The target is a CARD domain-containing protein from Obtectomera, possibly a single domain of it.

Target sequence: MAMTVDVCACLSQHKSTLLRELCDTNVLDVLVKKGLFSVNDLEVITSASGNEKCNYFIEVVSKQSGVKLQELCAVLNNECPKLAKELMNDRRKYVINGK

Starting nanobody (VHH), numbered sequentially rather than by an antibody scheme: DVQLQESGGGSVQAGGSLTLSCTASGLTFGFHSMGWYRQAPGKERELIATILLKGGIIYKDSVQGRFIITRDNTGDNTKSTVTLQMNRLKPEDTAVYYCNTWDFRRGVSTWGQGTRVTVSS

The two are predicted to dock like this:
């Protein structure tokens, strides 16, 4: 089971890929459709640039837990294949550290 | 100050149609998303449909294909009307429907007073 702190740490280490996925995919629309992000979150992220897109995205993720966090991770895996691949590799590192 | 005028609710039999309308006035300059939310008794308010600043549209999955949201920004950019055409209504669509605007520049949401929709089986 993914922990919010672990997911946010992984996202923070992969901001360049996260930025590209936020720009190139419909991930934000899907997150809003599923009630995981608000319309306001989408509009703020869409209007922000560079590092601020990623920072705001991660801030919203930091508020998720339990079932909602699991749904969010599923959306990322489905909509953001490059990011999902990098996060999977990074999660192996966190598991090795005794988590 | 943004003011919202909602209309169009009421009672209808399952399978019927209703149209909701919301006119926003006092808009600063067309930098608002507009949409519809609903709240059934004992449930949280949920997004039904919204039109984004750049024109994209998001629907809740359970209404996709049945509900149609449109926006008319005729003339003056200080007014905008959003319409929700609700077709093939089901008893589970029974709720109070709220118009919402999000002012991107100010970071402020404005909510309508709510319009009751009742769908009888």
């Amino acid at each position: 089971m993914a922990m919010t702190v672990d997911v946010c740490a992984c996202l923070s280490q992969h901001k360049s890929t996260l930025l590209r996925e936020l720009c190139d995919t419909n991930v934000l629309d899907v997150l809003v459709k599923k009630g995981l992000f608000s319309v306001n979150d989408l509009e703020v992220i869409t209007s922000a640039s560079g590092n601020e897109k990623c920072n705001y995205f991660i801030e919203v993720v930091s508020k998720q837990s339990g079932v909602k966090l699991q749904e969010l991770c599923a959306v990322l895996n489905n909509e953001c294949p490059k990011l999902a691949k990098e996060l999977m590799n990074d999660r192996r590192k966190y598991v090795i550290n005794g988590k | 100050d943004v003011q919202l005028q909602e209309s169009g609710g009421g009672s209808v039999q399952a399978g019927g149609s209703l149209t909701l309308s919301c006119t926003a006035s006092g808009l600063t300059f067309g930098f608002h998303s507009m949409g519809w939310y609903r709240q059934a008794p004992g449930k949280e308010r949920e997004l039904i449909a919204t039109i984004l600043l750049k024109g994209g549209i998001i629907y809740k999955d359970s209404v996709q294909g049945r509900f149609i949201i449109t926006r008319d920004n005729t003339g003056d950019n200080t007014k905008s009307t959003v319409t929700l055409q609700m077709n093939r209504l089901k008893p589970e669509d029974t709720a109070v429907y709220y118009c919402n605007t999000w002012d991107f520049r100010r970071g402020v949401s404005t909510w309508g007073q709510g319009t009751r929709v009742t769908v009888s089986s």

All structures and binding effects described here are computed, and only experiments could confirm them.

The first step is K54Y, in the binder's CDR2, and predicted binding is greatly reduced. Lys54 only grazes the target's Thr46, yet with tyrosine in its place the complex has no reliable modelled arrangement. A rigid aromatic ring may be harder to accommodate than a flexible, charged chain, though so light a contact does not explain the size of the loss. Lys54 stays.

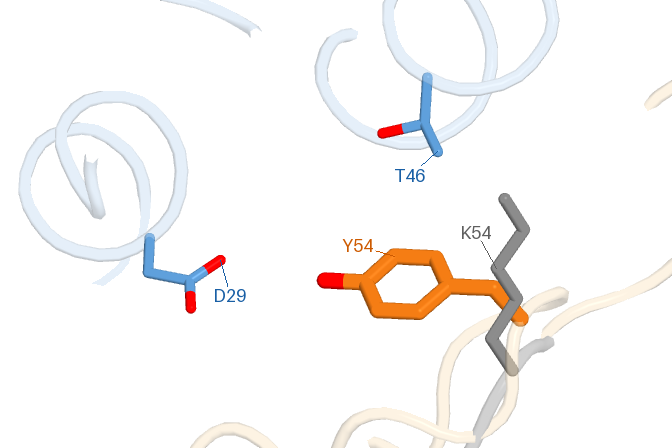
K54Y is shown near the target's Asp29 and Thr46, with the old side chain in gray, the new one in orange and target residues in blue. Only one of the repeated predictions is pictured each time, with dashes for its possible hydrogen bonds; the discussion ignores those that don't recur across predictions.

The replacement I58L, also in CDR2, leaves predicted binding essentially unchanged. The binder's Ile58 rests against Asp29, Val32 and Lys33 on a target helix. Leucine keeps the contacts with Asp29 and Val32 but gives up Lys33. The two side chains share their size and hydrophobic character, which probably matters more than where they branch. With no gain, the parent sequence keeps isoleucine.

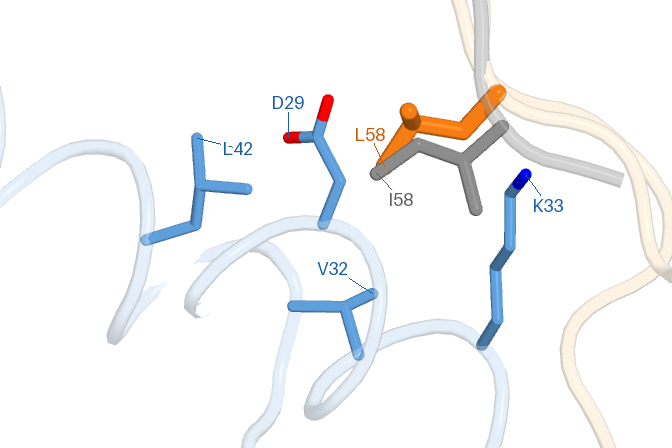
I58L is shown with the target's Asp29, Val32, Lys33 and Leu42.

With Y59Q at the neighbouring CDR2 position, predicted binding is reduced. The binder's Tyr59 makes only glancing contact with the target's Lys33, and the glutamine variant cannot be placed on the target with confidence. The ring may support the nanobody's own structure beside Ile58, but the interface contacts do not establish a cause. Tyrosine is retained.

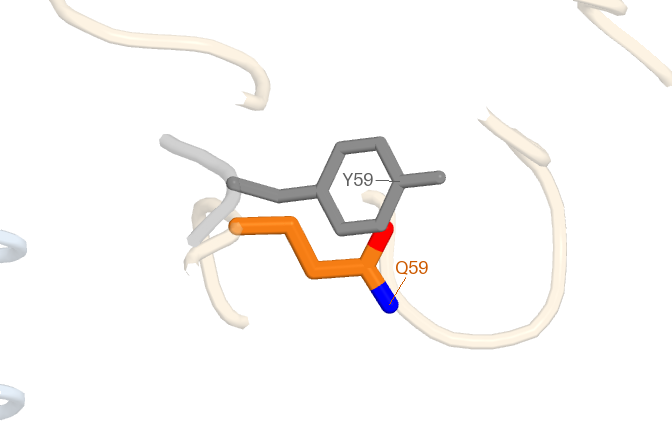
Y59Q is shown with no target residue close enough to be drawn.

The next step, I58Y, sharply reduces predicted binding. Isoleucine's fit against the target's Asp29, Val32 and Lys33 gives way to an uncertain binding geometry. Since leucine is tolerated here, a reasonable inference is that the site accepts a compact aliphatic group but not a long, flat ring with a polar tip. The replacement is dropped.

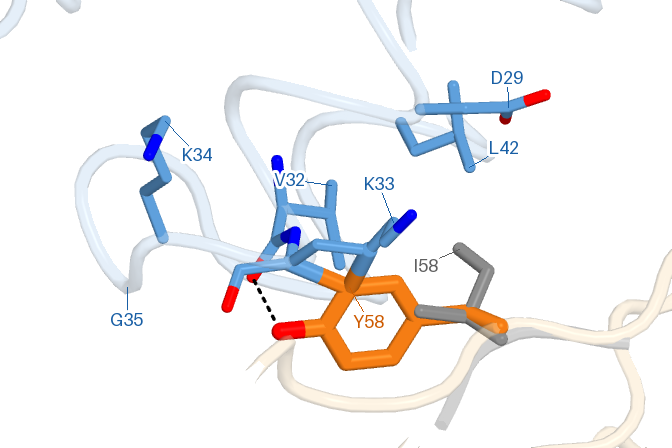
I58Y is shown among the target's Asp29, Val32, Lys33, Lys34, Gly35 and Leu42.

In CDR3, F104L improves predicted binding. The binder's Phe104 lies against the target's Ser47, whereas leucine meets Glu43 and Val44, about a turn earlier on the same helix. Valine is a natural hydrophobic partner for leucine, and the methylene groups of glutamate offer more nonpolar surface. The smaller side chain therefore seems to find a better seat than the ring does. Leu104 enters the parent sequence.

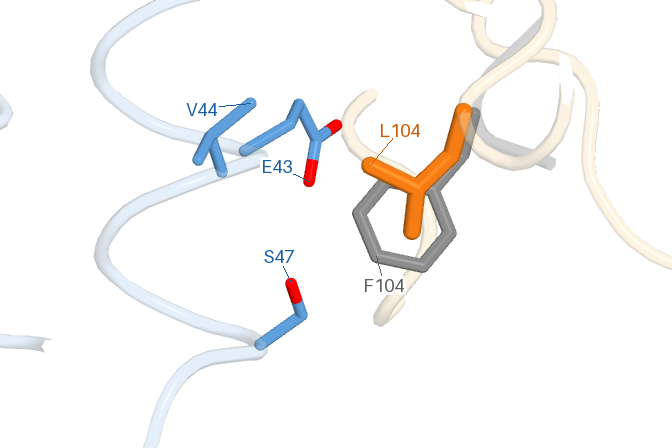
F104L is shown beside the target's Glu43, Val44 and Ser47.

Further along CDR3, S109Y leaves predicted binding much reduced. The binder's Ser109 hydrogen-bonds to the target's Asn40 in the starting design, although it only brushes that residue in the current parent sequence. With tyrosine, no dependable model of the complex emerges. The hydroxyl now sits at the end of a large ring, which may crowd the area around Asn40. Serine remains.

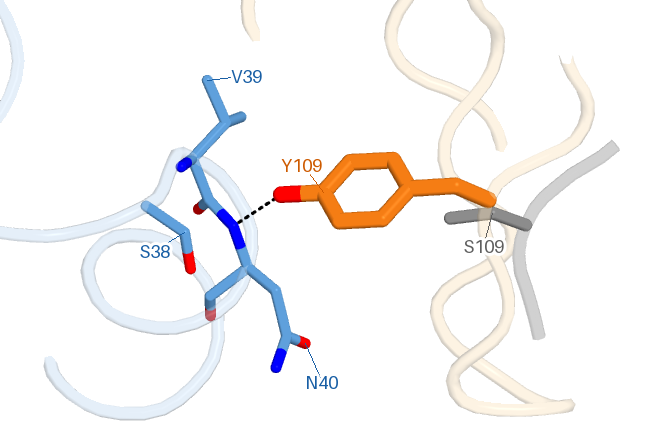
S109Y is shown near the target's Ser38, Val39 and Asn40.

Trying S109D at the same position also causes a large reduction in predicted binding. The light contact between serine and the target's Asn40 again gives way to an unresolved complex. Aspartate is short, so bulk alone is unlikely to account for both results, and its negative charge may be unwelcome near a helix carrying the target's Asp41 and Glu43. The position appears to prefer something both small and neutral, and Ser109 is kept.

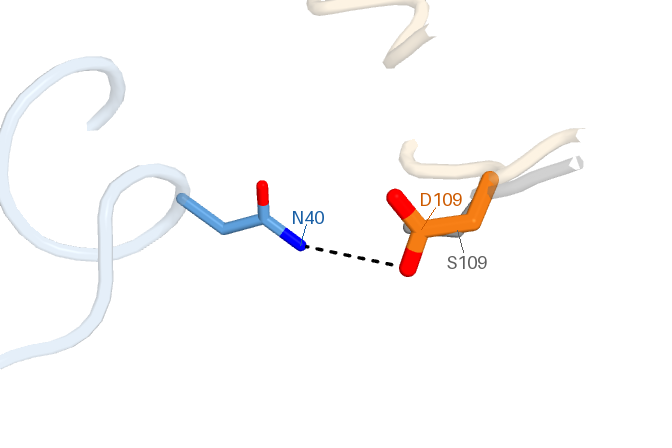
S109D is shown next to the target's Asn40.

Predicted binding is improved by W102Y, another CDR3 replacement. In the parent sequence, Trp102 lies against the target's Asn40, Glu43 and Val44. Tyrosine holds on to Asn40 and Glu43 and releases Val44, which the binder's Leu104 has been contacting since F104L. Elsewhere, the binder's Asp61 comes into contact with the target's Lys33, Gln64 forms a hydrogen bond to that same lysine, and Ser109 regains its hydrogen bond to Asn40. The smaller ring may let the whole nanobody settle more closely while still presenting a flat face to the helix. Tyr102 is carried forward with Leu104.

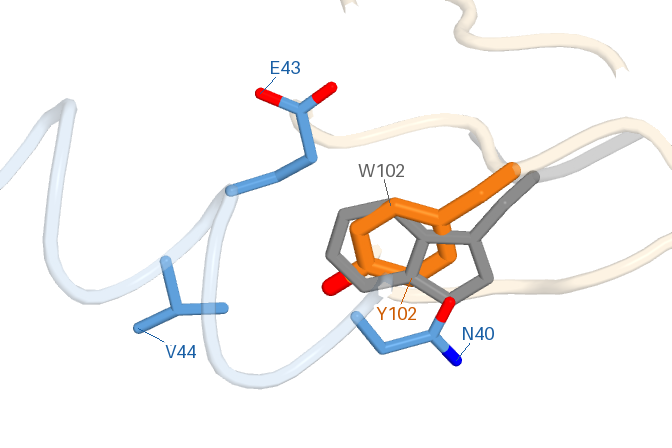
W102Y is shown against the target's Asn40, Glu43 and Val44.

Back in CDR2, L53K reduces predicted binding substantially. The binder's Leu53 engages the target's Glu43 through both a backbone hydrogen bond and side-chain packing. Lysine preserves the hydrogen bond but loses the packing, and the contact between the binder's Asp61 and the target's Lys33 also disappears. Although lysine beside glutamate looks attractive on paper, no salt bridge appears in the model. Nonpolar contact with Glu43 seems more useful here than an opposite charge, and the parent sequence stands.

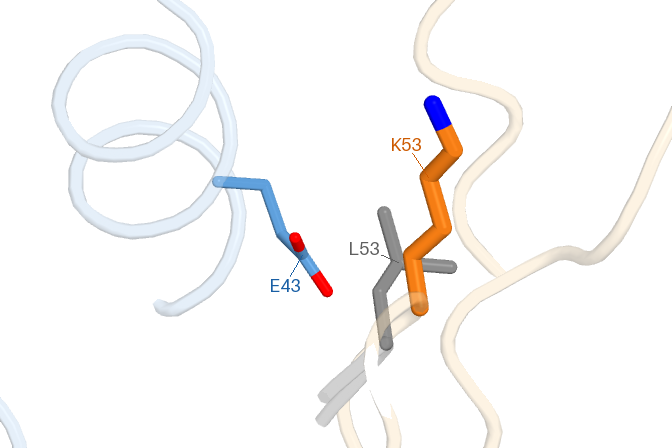
L53K is shown beside the target's Glu43.

The step Y102I brings a steep reduction in predicted binding. The binder's Tyr102 spans the target's Asn40 and Glu43, while the isoleucine variant has no convincing placement. Both tryptophan and tyrosine support an interface at this position, which suggests that it needs the reach and flat surface of a ring, and that hydrophobicity is not enough. Tyrosine stays.

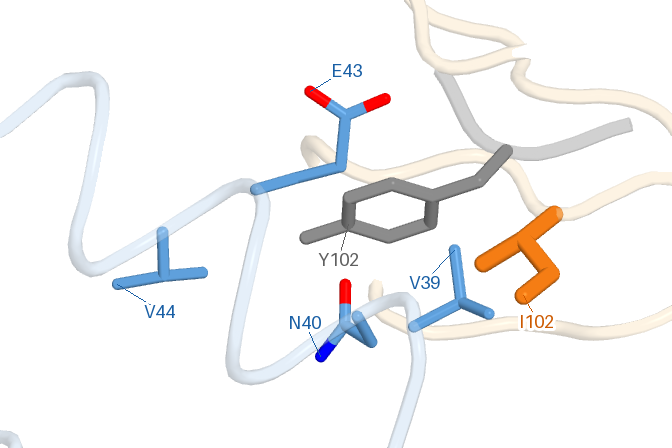
Y102I is shown with the target's Val39, Asn40, Glu43 and Val44.

For T50P, at the start of CDR2, predicted binding is again greatly reduced. The binder's Thr50 sits against the target's Val39, and with proline the modelled interface becomes unreliable. Proline lacks a backbone amide hydrogen and restricts the chain's geometry, so it may distort the strand leading into the loop. The result could therefore say more about the nanobody's fold than about Val39. Thr50 is retained.

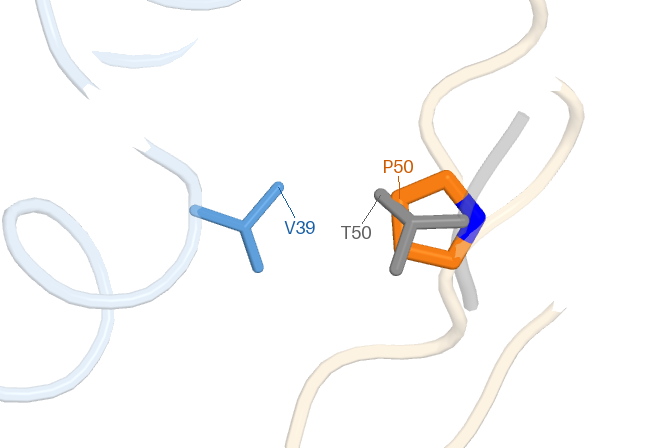
T50P is shown next to the target's Val39.

The conservative replacement L53I improves predicted binding. Like leucine, isoleucine makes the backbone hydrogen bond to the target's Glu43 and also nestles against it. The only other contact change is a loss, the hydrogen bond from the binder's Gln64 to the target's Lys33, so the contacts do not explain the gain. Branching closer to the backbone may steady the loop while preserving the nonpolar contact that lysine gives up. Ile53 joins Tyr102 and Leu104 in the parent sequence.

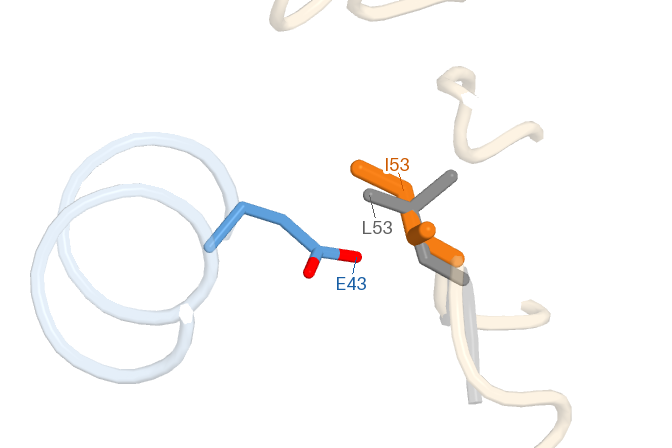
L53I is shown beside the target's Glu43.

In CDR1, S33A leaves predicted binding about where it is. The binder's Ser33 touches the target's Glu43, and alanine does the same. The serine hydroxyl thus appears to add little, with either small side chain able to fill the space. The replacement is not adopted.

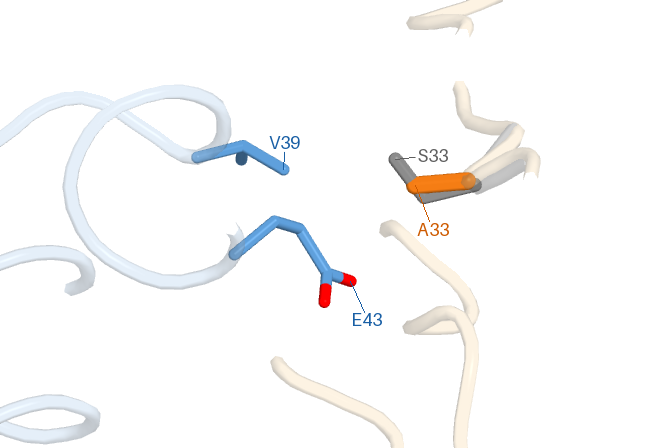
S33A is shown near the target's Val39 and Glu43.

With I58T, predicted binding is heavily reduced. The binder's Ile58 covers the target's Asp29, Val32 and Lys33, but the threonine variant yields no trustworthy complex. Threonine branches at the same carbon as isoleucine, yet it is shorter and polar. Together with the tolerance for leucine, this suggests that the site depends on enough nonpolar surface to cover Val32 and its neighbours. Isoleucine stays.

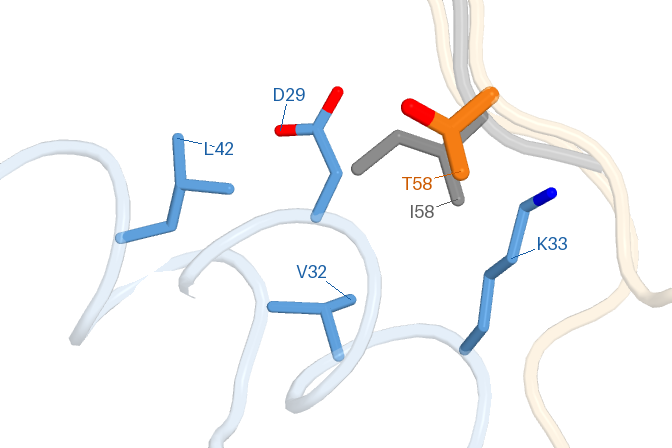
I58T, laid onto the earlier design's pose, is shown with the target's Asp29, Val32, Lys33 and Leu42.

The CDR1 replacement F29S makes no appreciable difference to predicted binding. Neither phenylalanine nor serine at this binder position keeps a consistent contact with the target, which probably explains why such a large chemical change has so little effect. The parent sequence keeps Phe29.

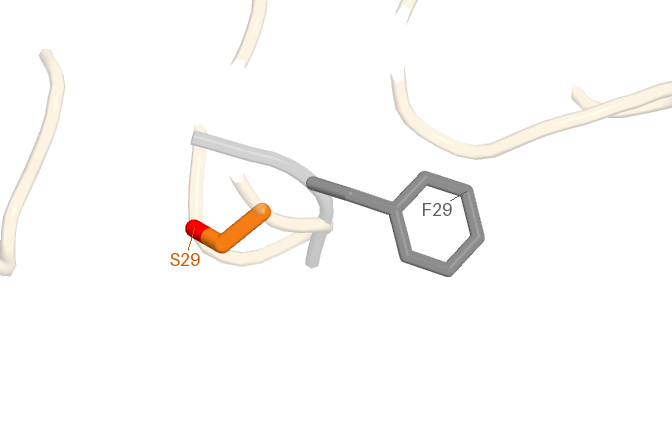
F29S is shown with no target residue near enough to be drawn.

At position 58 again, I58F strongly reduces predicted binding. Phenylalanine still meets the target's Val32 and Lys33 but loses isoleucine's contact with Asp29, and the binder's Lys54 comes away from the target's Thr46. The ring may be shifting CDR2 out of position. Because phenylalanine has no hydroxyl, ring size and shape are the likely problem it shares with tyrosine. Ile58 is kept.

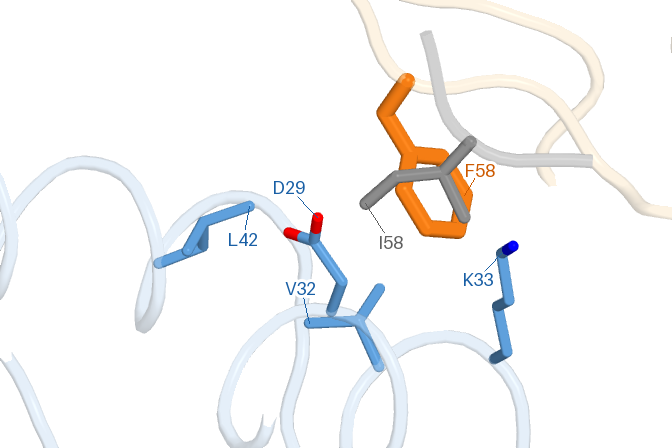
I58F is shown with the target's Asp29, Val32, Lys33 and Leu42.

The step K54T also leaves predicted binding far below that of the parent sequence. The binder's Lys54 by now rests against the target's Thr46, whereas threonine leaves the binding geometry in doubt. Both a large and a small neutral residue have fared poorly here, so lysine's flexible reach, its positive charge or both may matter, although it shows no salt bridge. Lysine remains.

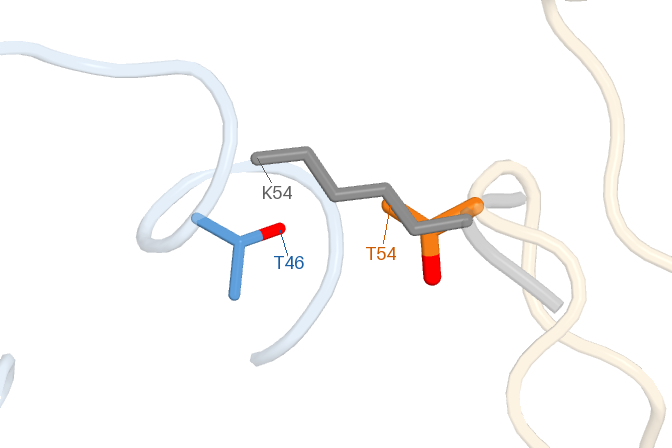
K54T is shown near the target's Thr46.

With Y102T, predicted binding is markedly reduced. The contacts of the binder's Tyr102 with the target's Asn40 and Glu43 give way to a complex that cannot be modelled with confidence. Threonine keeps a hydroxyl but has neither the ring nor its reach. Alongside the isoleucine result, this points to the aromatic surface as the useful feature, and Tyr102 stays.

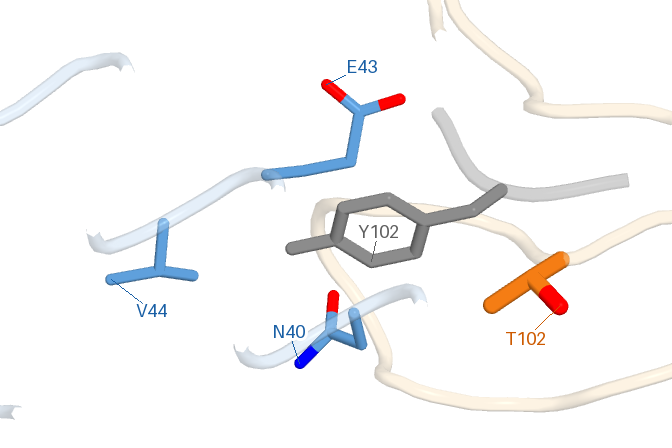
Y102T is shown with the target's Asn40, Glu43 and Val44.

The best design overall combines L53I, W102Y and F104L. Its predicted binding is greatly improved over the starting nanobody, though confidence in the modelled interface is only moderate.

Final sequence: DVQLQESGGGSVQAGGSLTLSCTASGLTFGFHSMGWYRQAPGKERELIATILIKGGIIYKDSVQGRFIITRDNTGDNTKSTVTLQMNRLKPEDTAVYYCNTYDLRRGVSTWGQGTRVTVSS

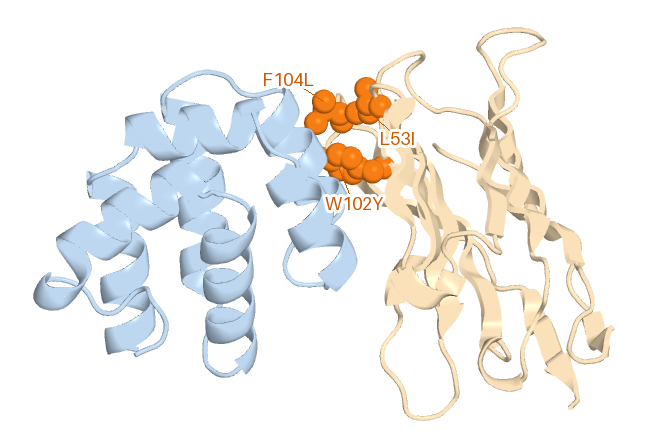
The whole final complex is shown with the target in pale blue, the binder in pale orange and the side chains that differ from the start as orange spheres.

The predictions favor a binder that lays closely fitted, mostly nonpolar side chains along the target's helix from Val39 to Thr46, centred on Glu43. In CDR2, isoleucine is preferred at position 53, where it combines side-chain contact with a backbone hydrogen bond to Glu43. In CDR3, position 102 calls for an aromatic ring against the target's Asn40 and Glu43, with tyrosine ahead of tryptophan, while position 104 does better with leucine against Glu43 and Val44 than with phenylalanine. The binder's Leu47 and Thr50 cover the target's Val39, Leu52 meets Leu42 and Glu43, and Lys54 reaches Thr46. On the target's other helix, the patch of Asp29, Val32 and Lys33 suits isoleucine or leucine at binder position 58, with the framework's Asp61 forming a salt bridge to Lys33.

The predictions also favor keeping the binder's Lys54, Tyr59 and small, neutral Ser109, even where their contacts look light. They weigh against rings or threonine at 58, short branched residues at 102, lysine at 53 and proline at 50. The binder's CDR1 appears more forgiving, accepting serine or alanine at 33 and phenylalanine or serine at 29.